The target was a circadian clock protein, or possibly one domain of it, and the binder was a nanobody.

Target sequence: MTAAAMEQDGYNLRLYVAGQTPKSVAALANLKKLCETHLPGRYTIEVIDLMKDPALAQRDQIVAIPTLIRQLPEPLKRIIGDLSNAEKVLVGLDIAPS

Starting design: QVQLQESGGGLVQPGGSLRLSCAASGLINNLNGMSWYRQAPGKERELVATTFSNIRFVQYADSVKGRFTISRDNAKNTVSLQMNSLKPEDTAVYYCNLFKLRDGKSQDYWGQGTQVTVSS

In silico complex, binder last:
Amino acid sequence: MTAAAMEQDGYNLRLYVAGQTPKSVAALANLKKLCETHLPGRYTIEVIDLMKDPALAQRDQIVAIPTLIRQLPEPLKRIIGDLSNAEKVLVGLDIAPS
Amino acid sequence: QVQLQESGGGLVQPGGSLRLSCAASGLINNLNGMSWYRQAPGKERELVATTFSNIRFVQYADSVKGRFTISRDNAKNTVSLQMNSLKPEDTAVYYCNLFKLRDGKSQDYWGQGTQVTVSS
């Protein structure tokens, strides 16, 4: 097995939602806007729909939706809410405001 | 493969109107975010408006609310931006963006941009 390449500037982001609702779409839109503004070309977004895979809520300790998890860079960061406050999200993801 | 083509830019006087259009080929019935971004010289690219396929949702930048309207035609895979009451500060290159989810993972596609110039 080869060692995984380390990515020092990349952000691997996972957004947990429950169905394709206006609230879920708003959170995704807010995240996309923030990433394009502050992390252009330096992020990935994966969306986990807990209506399609409910067991992941327990496994990943998701107690509210929407929840954003930054998996990379380590350590893991977690933000609950609709991500409408960009400054709060940037602080929570450990990203300097621009 | 997805290709985006913008049209409708041009030169207009303050208070005037323009309608931008973006035709996308290769769209499918997945959830897709379709957006307009703009970038003025020396400034960062900023979101103007977003809508999504298959769900009623619109989002606007505060600076354009009440003046711009995003709409989509799912049968033609087209998103449009009606821009009314244009101001000099609306001058920018406007880019169409498609944000797709495939197996939960995001993919972004960008058009080449269309110039909008608002000057007297």
């Amino acid at each position: 097995m080869t060692a995984a390449a380390m990515e020092q500037d990349g952000y691997n982001l996972r957004l947990y939602v429950a169905g394709q609702t206006p609230k879920s779409v708003a959170a995704l839109a807010n995240l996309k806007k923030l990433c394009e503004t502050h992390l252009p070309g330096r992020y990935t977004i994966e969306v986990i729909d807990l209506m399609k895979d409910p067991a992941l809520a327990q496994r990943d300790q998701i107690v509210a939706i929407p929840t954003l998890i930054r998996q990379l860079p380590e350590p893991l960061k977690r933000i609950i809410g609709d991500l409408s406050n960009a400054e709060k999200v940037l602080v929570g993801l450990d990203i300097a405001p621009s | 493969q997805v290709q985006l083509q913008e049209s409708g830019g041009g030169l207009v006087q303050p208070g005037g109107s323009l309608r931008l259009s973006c035709a996308a080929s290769g769209l499918i019935n997945n959830l897709n975010g379709m957006s307009w971004y703009r970038q003025a010289p020396g400034k960062e690219r900023e979101l103007v408006a977003t809508t999504f396929s298959n769900i009623r949702f619109v989002q606007y930048a505060d600076s354009v609310k009440g003046r711009f309207t995003i709409s989509r035609d799912n049968a033609k895979n087209t998103v449009s931006l009606q821009m009314n009451s244009l101001k000099p500060e609306d001058t920018a290159v406007y880019y169409c963006n498609l944000f797709k989810l495939r197996d939960g993972k995001s993919q972004d596609y960008w058009g080449q941009g269309t110039q909008v110039t608002v000057s007297s």

We numbered residues sequentially along each chain, without an antibody scheme. Every structure and every change in binding here came from a computer model of the interface, and nothing was measured.

The nanobody began by lying along a target helix. From CDR2, F52, I55 and F57 covered the hydrophobic patch around target V25, while framework residues met target K33 and E36. CDR3 paired its backbone with the target strand at I45 and V47, and its D108 formed a salt bridge with target K32. Each new design was made from the best so far, which we called the parent.

## Design 1: F99L/K105R

In CDR3, F99 rested on target L28 and K32, and K105 grazed target I45 and E46. In terms of binding, F99L/K105R presumably made the nanobody inferior to the parent, which we kept. Both new residues had the same neighbors, although binder I55 lost target T21. Leucine may have filled the space less well, but the contacts gave no clear explanation.

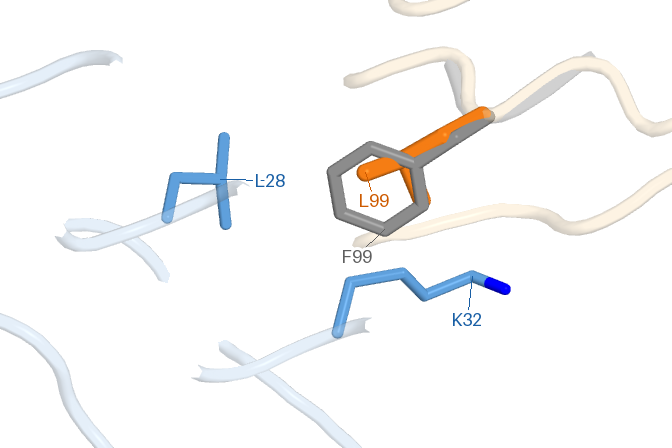
F99L beside target L28 and K32, with the old side chain gray, the new one orange and target residues blue. Here and below, any dashes link polar atoms that lie close in one sampled model; the text counts only contacts that most of the models share.

## Design 2: F57L/D108P

F57 covered target V25, A26 and A29. D108 bridged to target K32 and hydrogen-bonded to Y43, close to the like-charged E36. Our calculations indicated that F57L/D108P strongly disfavored complex formation, so the parent stayed. The model could not place this variant reliably. Losing either the broad ring or the salt bridge could have been responsible.

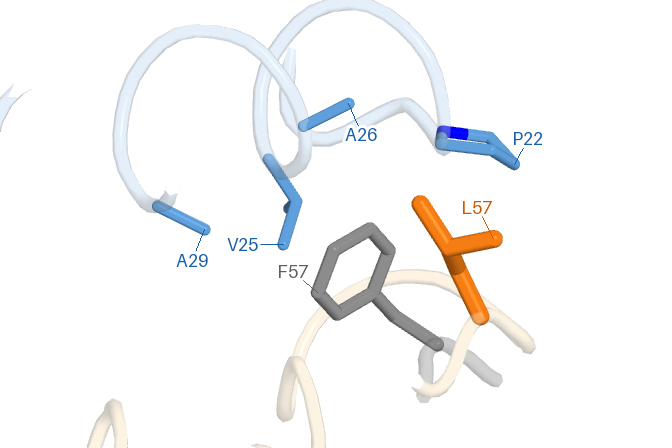
F57L, overlaid on the parent's pose, with target P22, V25, A26 and A29.

## Design 3: D103G/G104Y

In CDR3, D103 had no lasting contact, and G104 made a backbone hydrogen bond with target V47. The predicted effect of D103G/G104Y on binding was favorable, and this became the parent. Y104 kept the backbone bond, lay against target E46, I48 and D53, and hydrogen-bonded to D53. That added surface probably helped, though G103, which only brushed V47, may have contributed by loosening the loop.

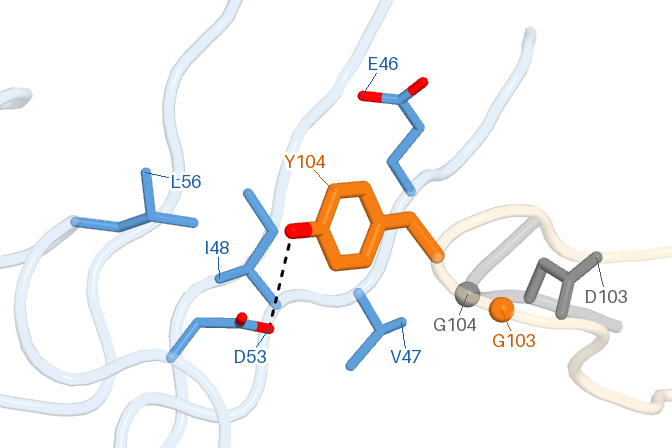
G104Y and D103G near target E46, V47, I48, D53 and L56.

## Design 4: F52L/F99Y

F52 sat on target V25, L28 and A29, and F99 on target L28 and K32. In the model, F52L/F99Y seemed to bind much less strongly than the parent, and we dropped it. No dependable pose emerged. Shrinking one ring and adding a hydroxyl to the other may have spoiled the fit around target L28.

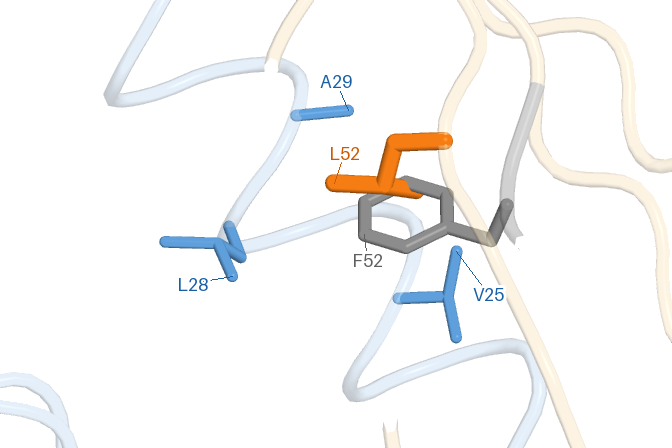
F52L with target V25, L28 and A29.

## Design 5: N97Q/K105F

These CDR3 residues made only glancing contacts, N97 with target K32 and K105 with target I45 and E46. N97Q/K105F likely made a far looser binder, by prediction, and was set aside. Its placement was uncertain, and such faint original contacts did not explain the loss.

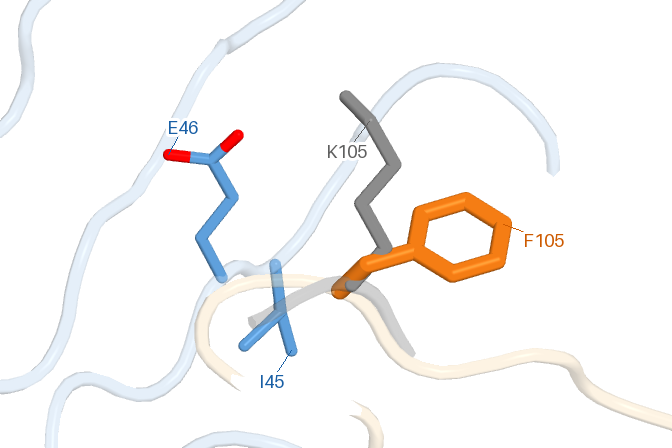
K105F, overlaid on the parent's pose, beside target I45 and E46.

## Design 6: F57P/F99Y

F57 lay over target V25, A26 and A29, and F99 against target L28 and K32. For predicted binding, F57P/F99Y was far inferior to the parent, which remained. The complex had no convincing arrangement. Proline removes the ring and constrains the backbone, but F99Y could also have been at fault.

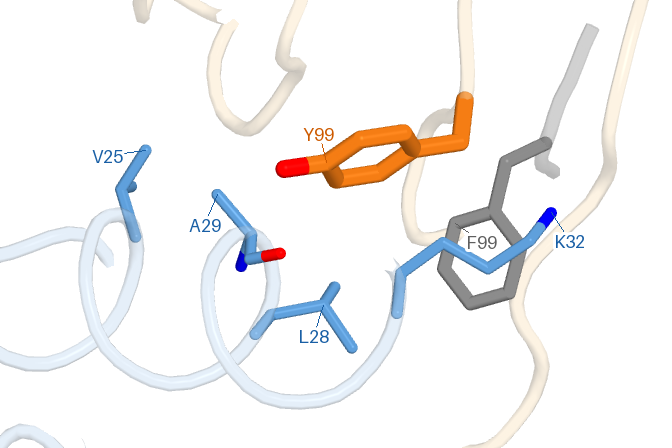
F99Y with target V25, L28, A29 and K32.

## Design 7: I55Q/Y104F

I55 touched target Q20 and V25. Y104 lay on target E46, I48 and D53, hydrogen-bonding to D53 and the V47 backbone. Our calculations indicated that I55Q/Y104F heavily disfavored the complex, and we discarded it. We obtained no trustworthy pose. Glutamine is polar for a spot beside valine, and phenylalanine lacks the hydroxyl for D53, so either might have hurt.

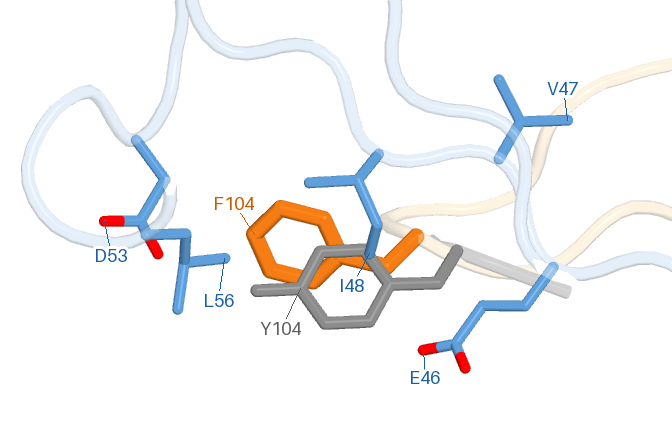
Y104F among target E46, V47, I48, D53 and L56.

## Design 8: L31F/F99L

L31 in CDR1 leaned on target Q20, and F99 on target L28 and K32. The computed effect of L31F/F99L was severely detrimental, leaving the parent in place. The model settled on no clear binding mode. F99L had now appeared in two weaker designs, which suggested a preference for phenylalanine, though it was never tested alone.

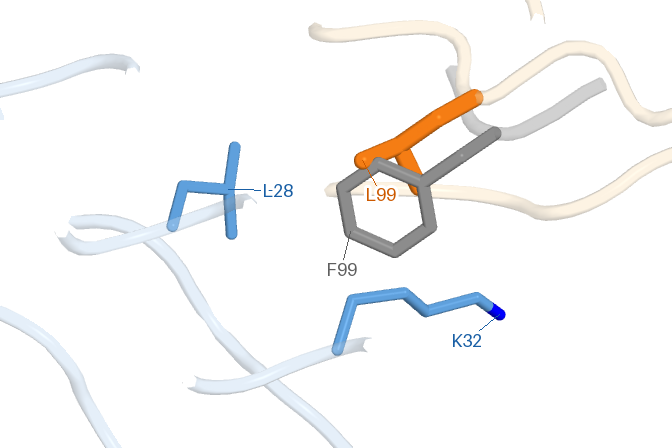
F99L next to target L28 and K32.

## Design 9: N29S/L31Y

In CDR1, N29 made no persistent contact, while L31 touched target Q20. The N29S/L31Y variant seemed, in the model, to bind more strongly, and became the parent. Neither new residue held onto the target. Elsewhere, binder E44 and R45 reached target T37, S106 traded one hydrogen bond to target I45 for one to K32, and D108 moved away from target E36. The benefit may have come from a shift in pose.

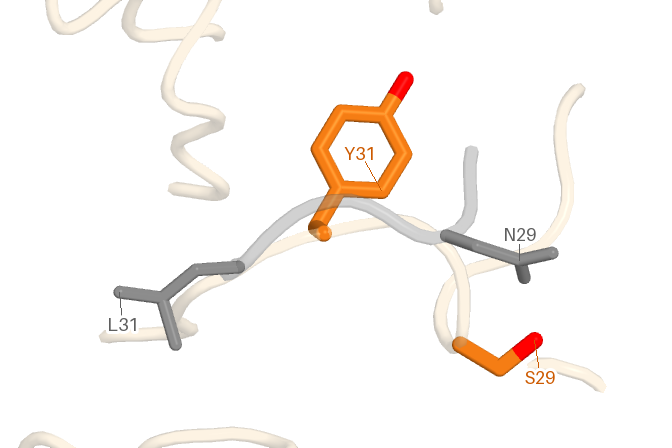
L31Y and N29S, with the old binder overlaid on the new pose and no target residue near enough to draw.

## Design 10: Y104T/S106R

Y104 spanned target E46, I48 and D53. S106 hydrogen-bonded to target K32, and both residues paired with the target strand's backbone. Y104T/S106R was predicted to make a much looser binder, and was not kept. It could not be positioned with confidence. Threonine probably fell short of the ring's reach, while arginine may have brought bulk and positive charge too near K32.

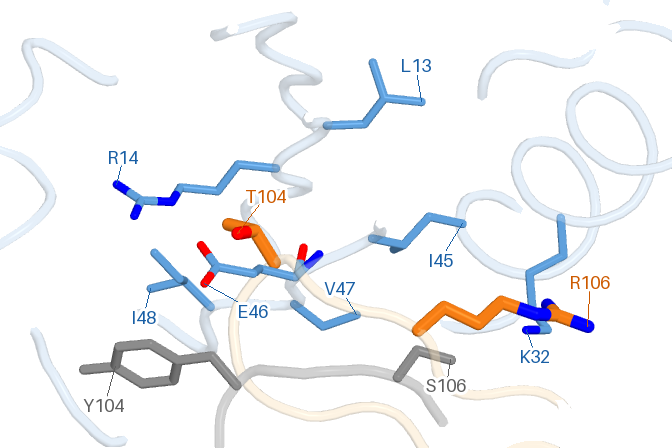
Y104T and S106R, overlaid on the parent's pose, with target residues including K32 and I45 through I48.

## Design 11: F52W/F99E

F52 contacted target V25 and L28, and F99 target L28 and K32. F52W/F99E presumably left the nanobody far inferior in modelled binding, so we kept the parent. No reliable complex appeared. Tryptophan may have been too large, or glutamate too polar beside L28, despite the nearby lysine.

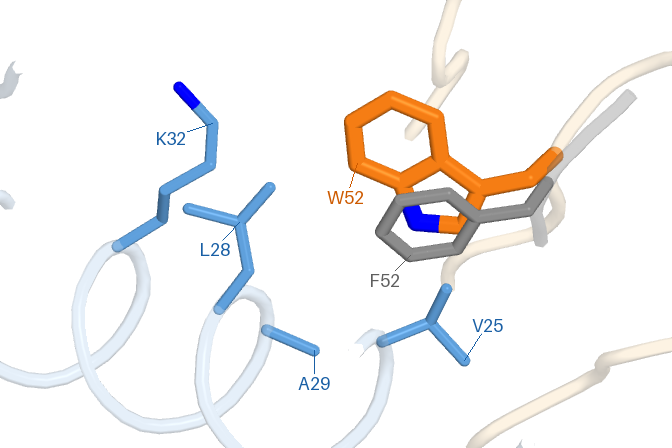
F52W, overlaid on the parent's pose, with target V25, L28, A29 and K32.

## Design 12: F52M/F57H

Between them, these CDR2 rings covered target V25, A26, L28 and A29. Our calculations indicated that F52M/F57H greatly disfavored complex formation, and the parent stood. M52 kept V25 but lost L28, and H57 kept V25 and A26 but lost A29. Other contacts shifted too, but thinner coverage of the hydrophobic helix face was a likely cause.

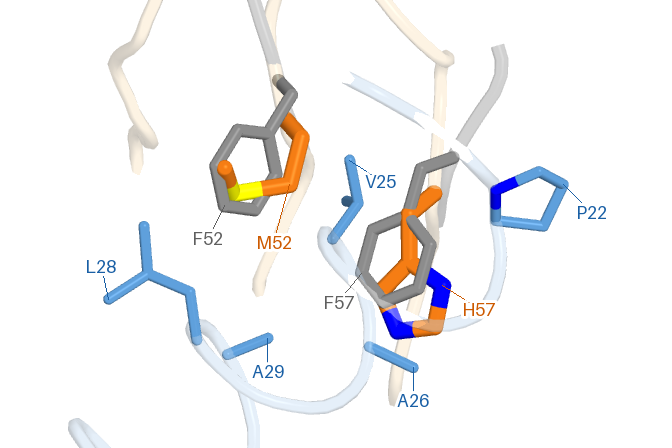
F57H and F52M against target P22, V25, A26, L28 and A29.

## Design 13: F52D/I55Y

F52 met target V25 and L28, while I55 nestled against target Q20, T21, P22 and V25. The predicted effect of F52D/I55Y was strongly detrimental, and we left it behind. The pose was unresolved. Burying aspartate against hydrophobic residues is usually costly, and tyrosine may have crowded the site.

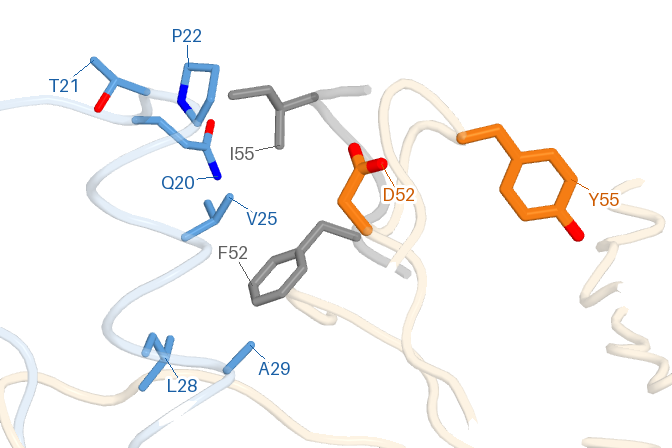
I55Y and F52D, overlaid on the parent's pose, with target Q20, T21, P22, V25, L28 and A29.

## Design 14: N32H/F57M

N32 in CDR1 had no regular partner, and F57 covered target V25, A26 and A29. N32H/F57M appeared to bind far less strongly in the model, so the parent continued. There was no credible pose to inspect. Flexible methionine may have been a poor substitute for a flat ring over alanines, though histidine could have disturbed CDR1.

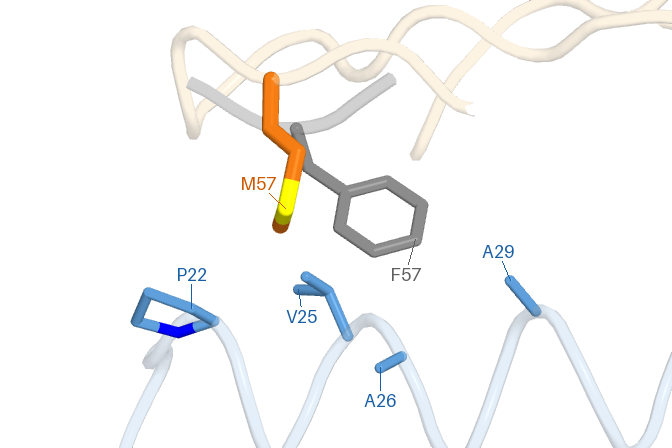
F57M, overlaid on the parent's pose, near target P22, V25, A26 and A29.

## Design 15: G33L/L101I

G33 in CDR1 made no sustained contact, and L101 in CDR3 touched target V47. G33L/L101I likely made a tighter binder, the model suggested, and became the parent. L33 reached target L28, A29 and K32, while I101 kept V47. Binder Y31 gained target Q20 and V47, F52 exchanged L28 for Q20, and the framework released target T37. Leucine plausibly filled a gap over the helix, although the two edits were not separated.

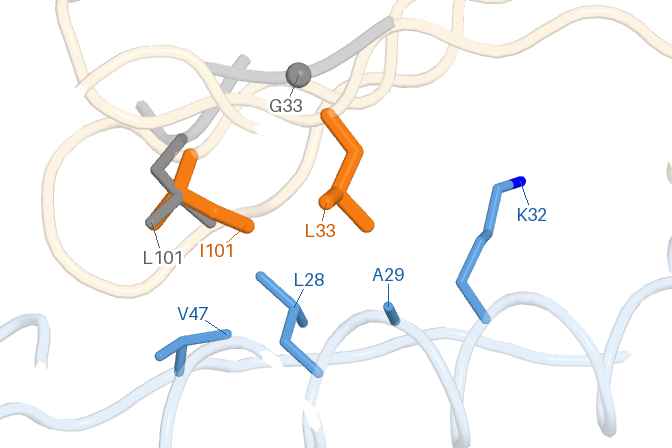
G33L and L101I with target L28, A29, K32 and V47.

## Design 16: S106G/Q107Y

S106 hydrogen-bonded to the backbone of target I45, and Q107 had no stable contact. In predicted binding, S106G/Q107Y was on par with the parent, which we retained. G106 bonded to I45 through its own backbone, Y107 found no partner, and Y104 picked up target E46. The strand pairing apparently did not need the serine side chain.

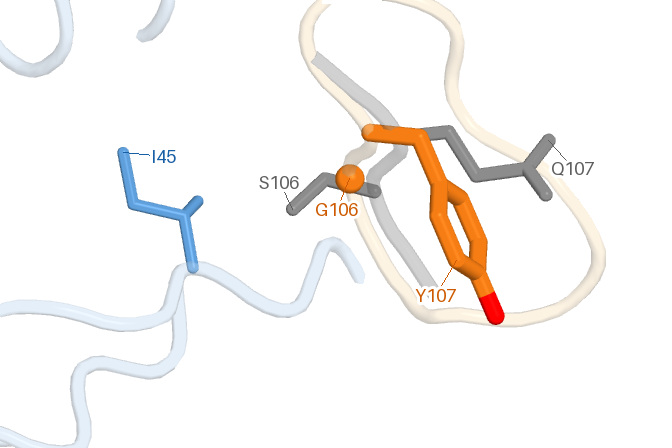
S106G and Q107Y with target I45.

## Design 17: I55H/Y104R

I55 rested on target P22 and V25. Y104 touched target I48, D53 and L56, hydrogen-bonding to D53 and the V47 backbone. Our calculations indicated that I55H/Y104R strongly disfavored the complex, and it was not adopted. H55 traded its packing for a hydrogen bond to the target Q20 backbone. R104 kept the V47 bond, touched E46 and formed a salt bridge with D53, but lost I48 and L56. Binder R45 also lost its salt bridge with target E36. The new polar bonds probably could not repay the lost packing.

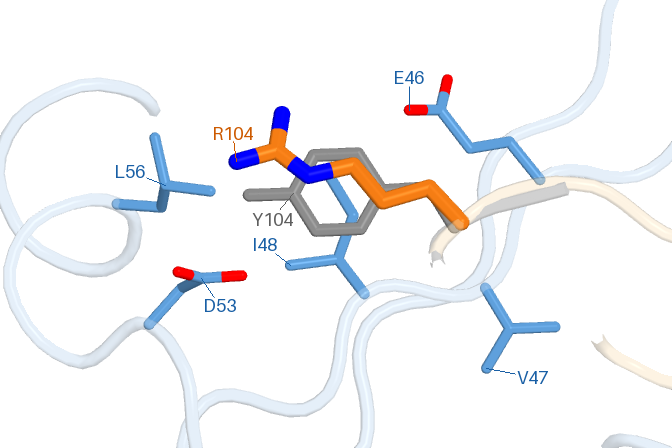
Y104R among target E46, V47, I48, D53 and L56.

## What the predictions favored

The best design overall was design 15, carrying N29S/L31Y/G33L/L101I/D103G/G104Y. It had a confidently modelled interface and was predicted to bind far better than the start.

Final design: QVQLQESGGGLVQPGGSLRLSCAASGLISNYNLMSWYRQAPGKERELVATTFSNIRFVQYADSVKGRFTISRDNAKNTVSLQMNSLKPEDTAVYYCNLFKIRGYKSQDYWGQGTQVTVSS

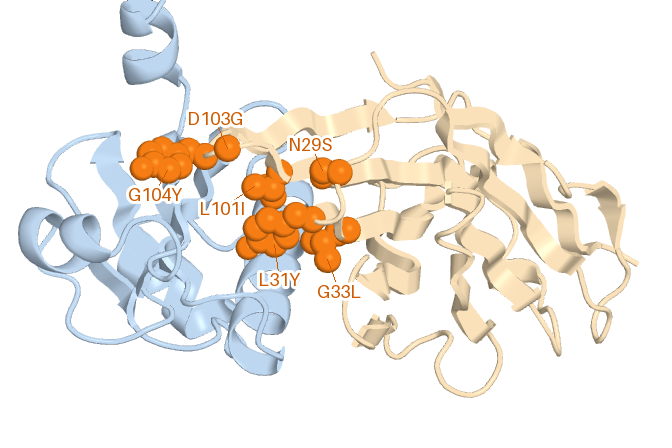
The whole final complex, with the target pale blue, the binder pale orange and side chains that differ from the start as orange spheres.

Edits always came in pairs, so single-position preferences remained inferences. On the target helix, the predictions favored hydrophobic coverage from P22 to the stem of K32, supplied by the binder's phenylalanines at 52, 57 and 99, isoleucine at 55 and leucine at 33. Along the target strand, they favored backbone hydrogen bonds from binder 104 and 106, with a small residue at 106 and an aliphatic one at 101. Tyrosine suited 104, offering a ring for target I48 and L56 and a hydroxyl for D53. Binder Y31 touched target Q20 and V47, and binder D108, R45 and K105 complemented the charges of target K32, E36 and E46, respectively.

The predictions argued against replacing those phenylalanines, even with other hydrophobic residues, against putting proline into the contact loops, and against trading hydrophobic packing at 55 and 104 for polar bonds. They favored keeping that core and adding side chains where a glycine left target surface uncovered.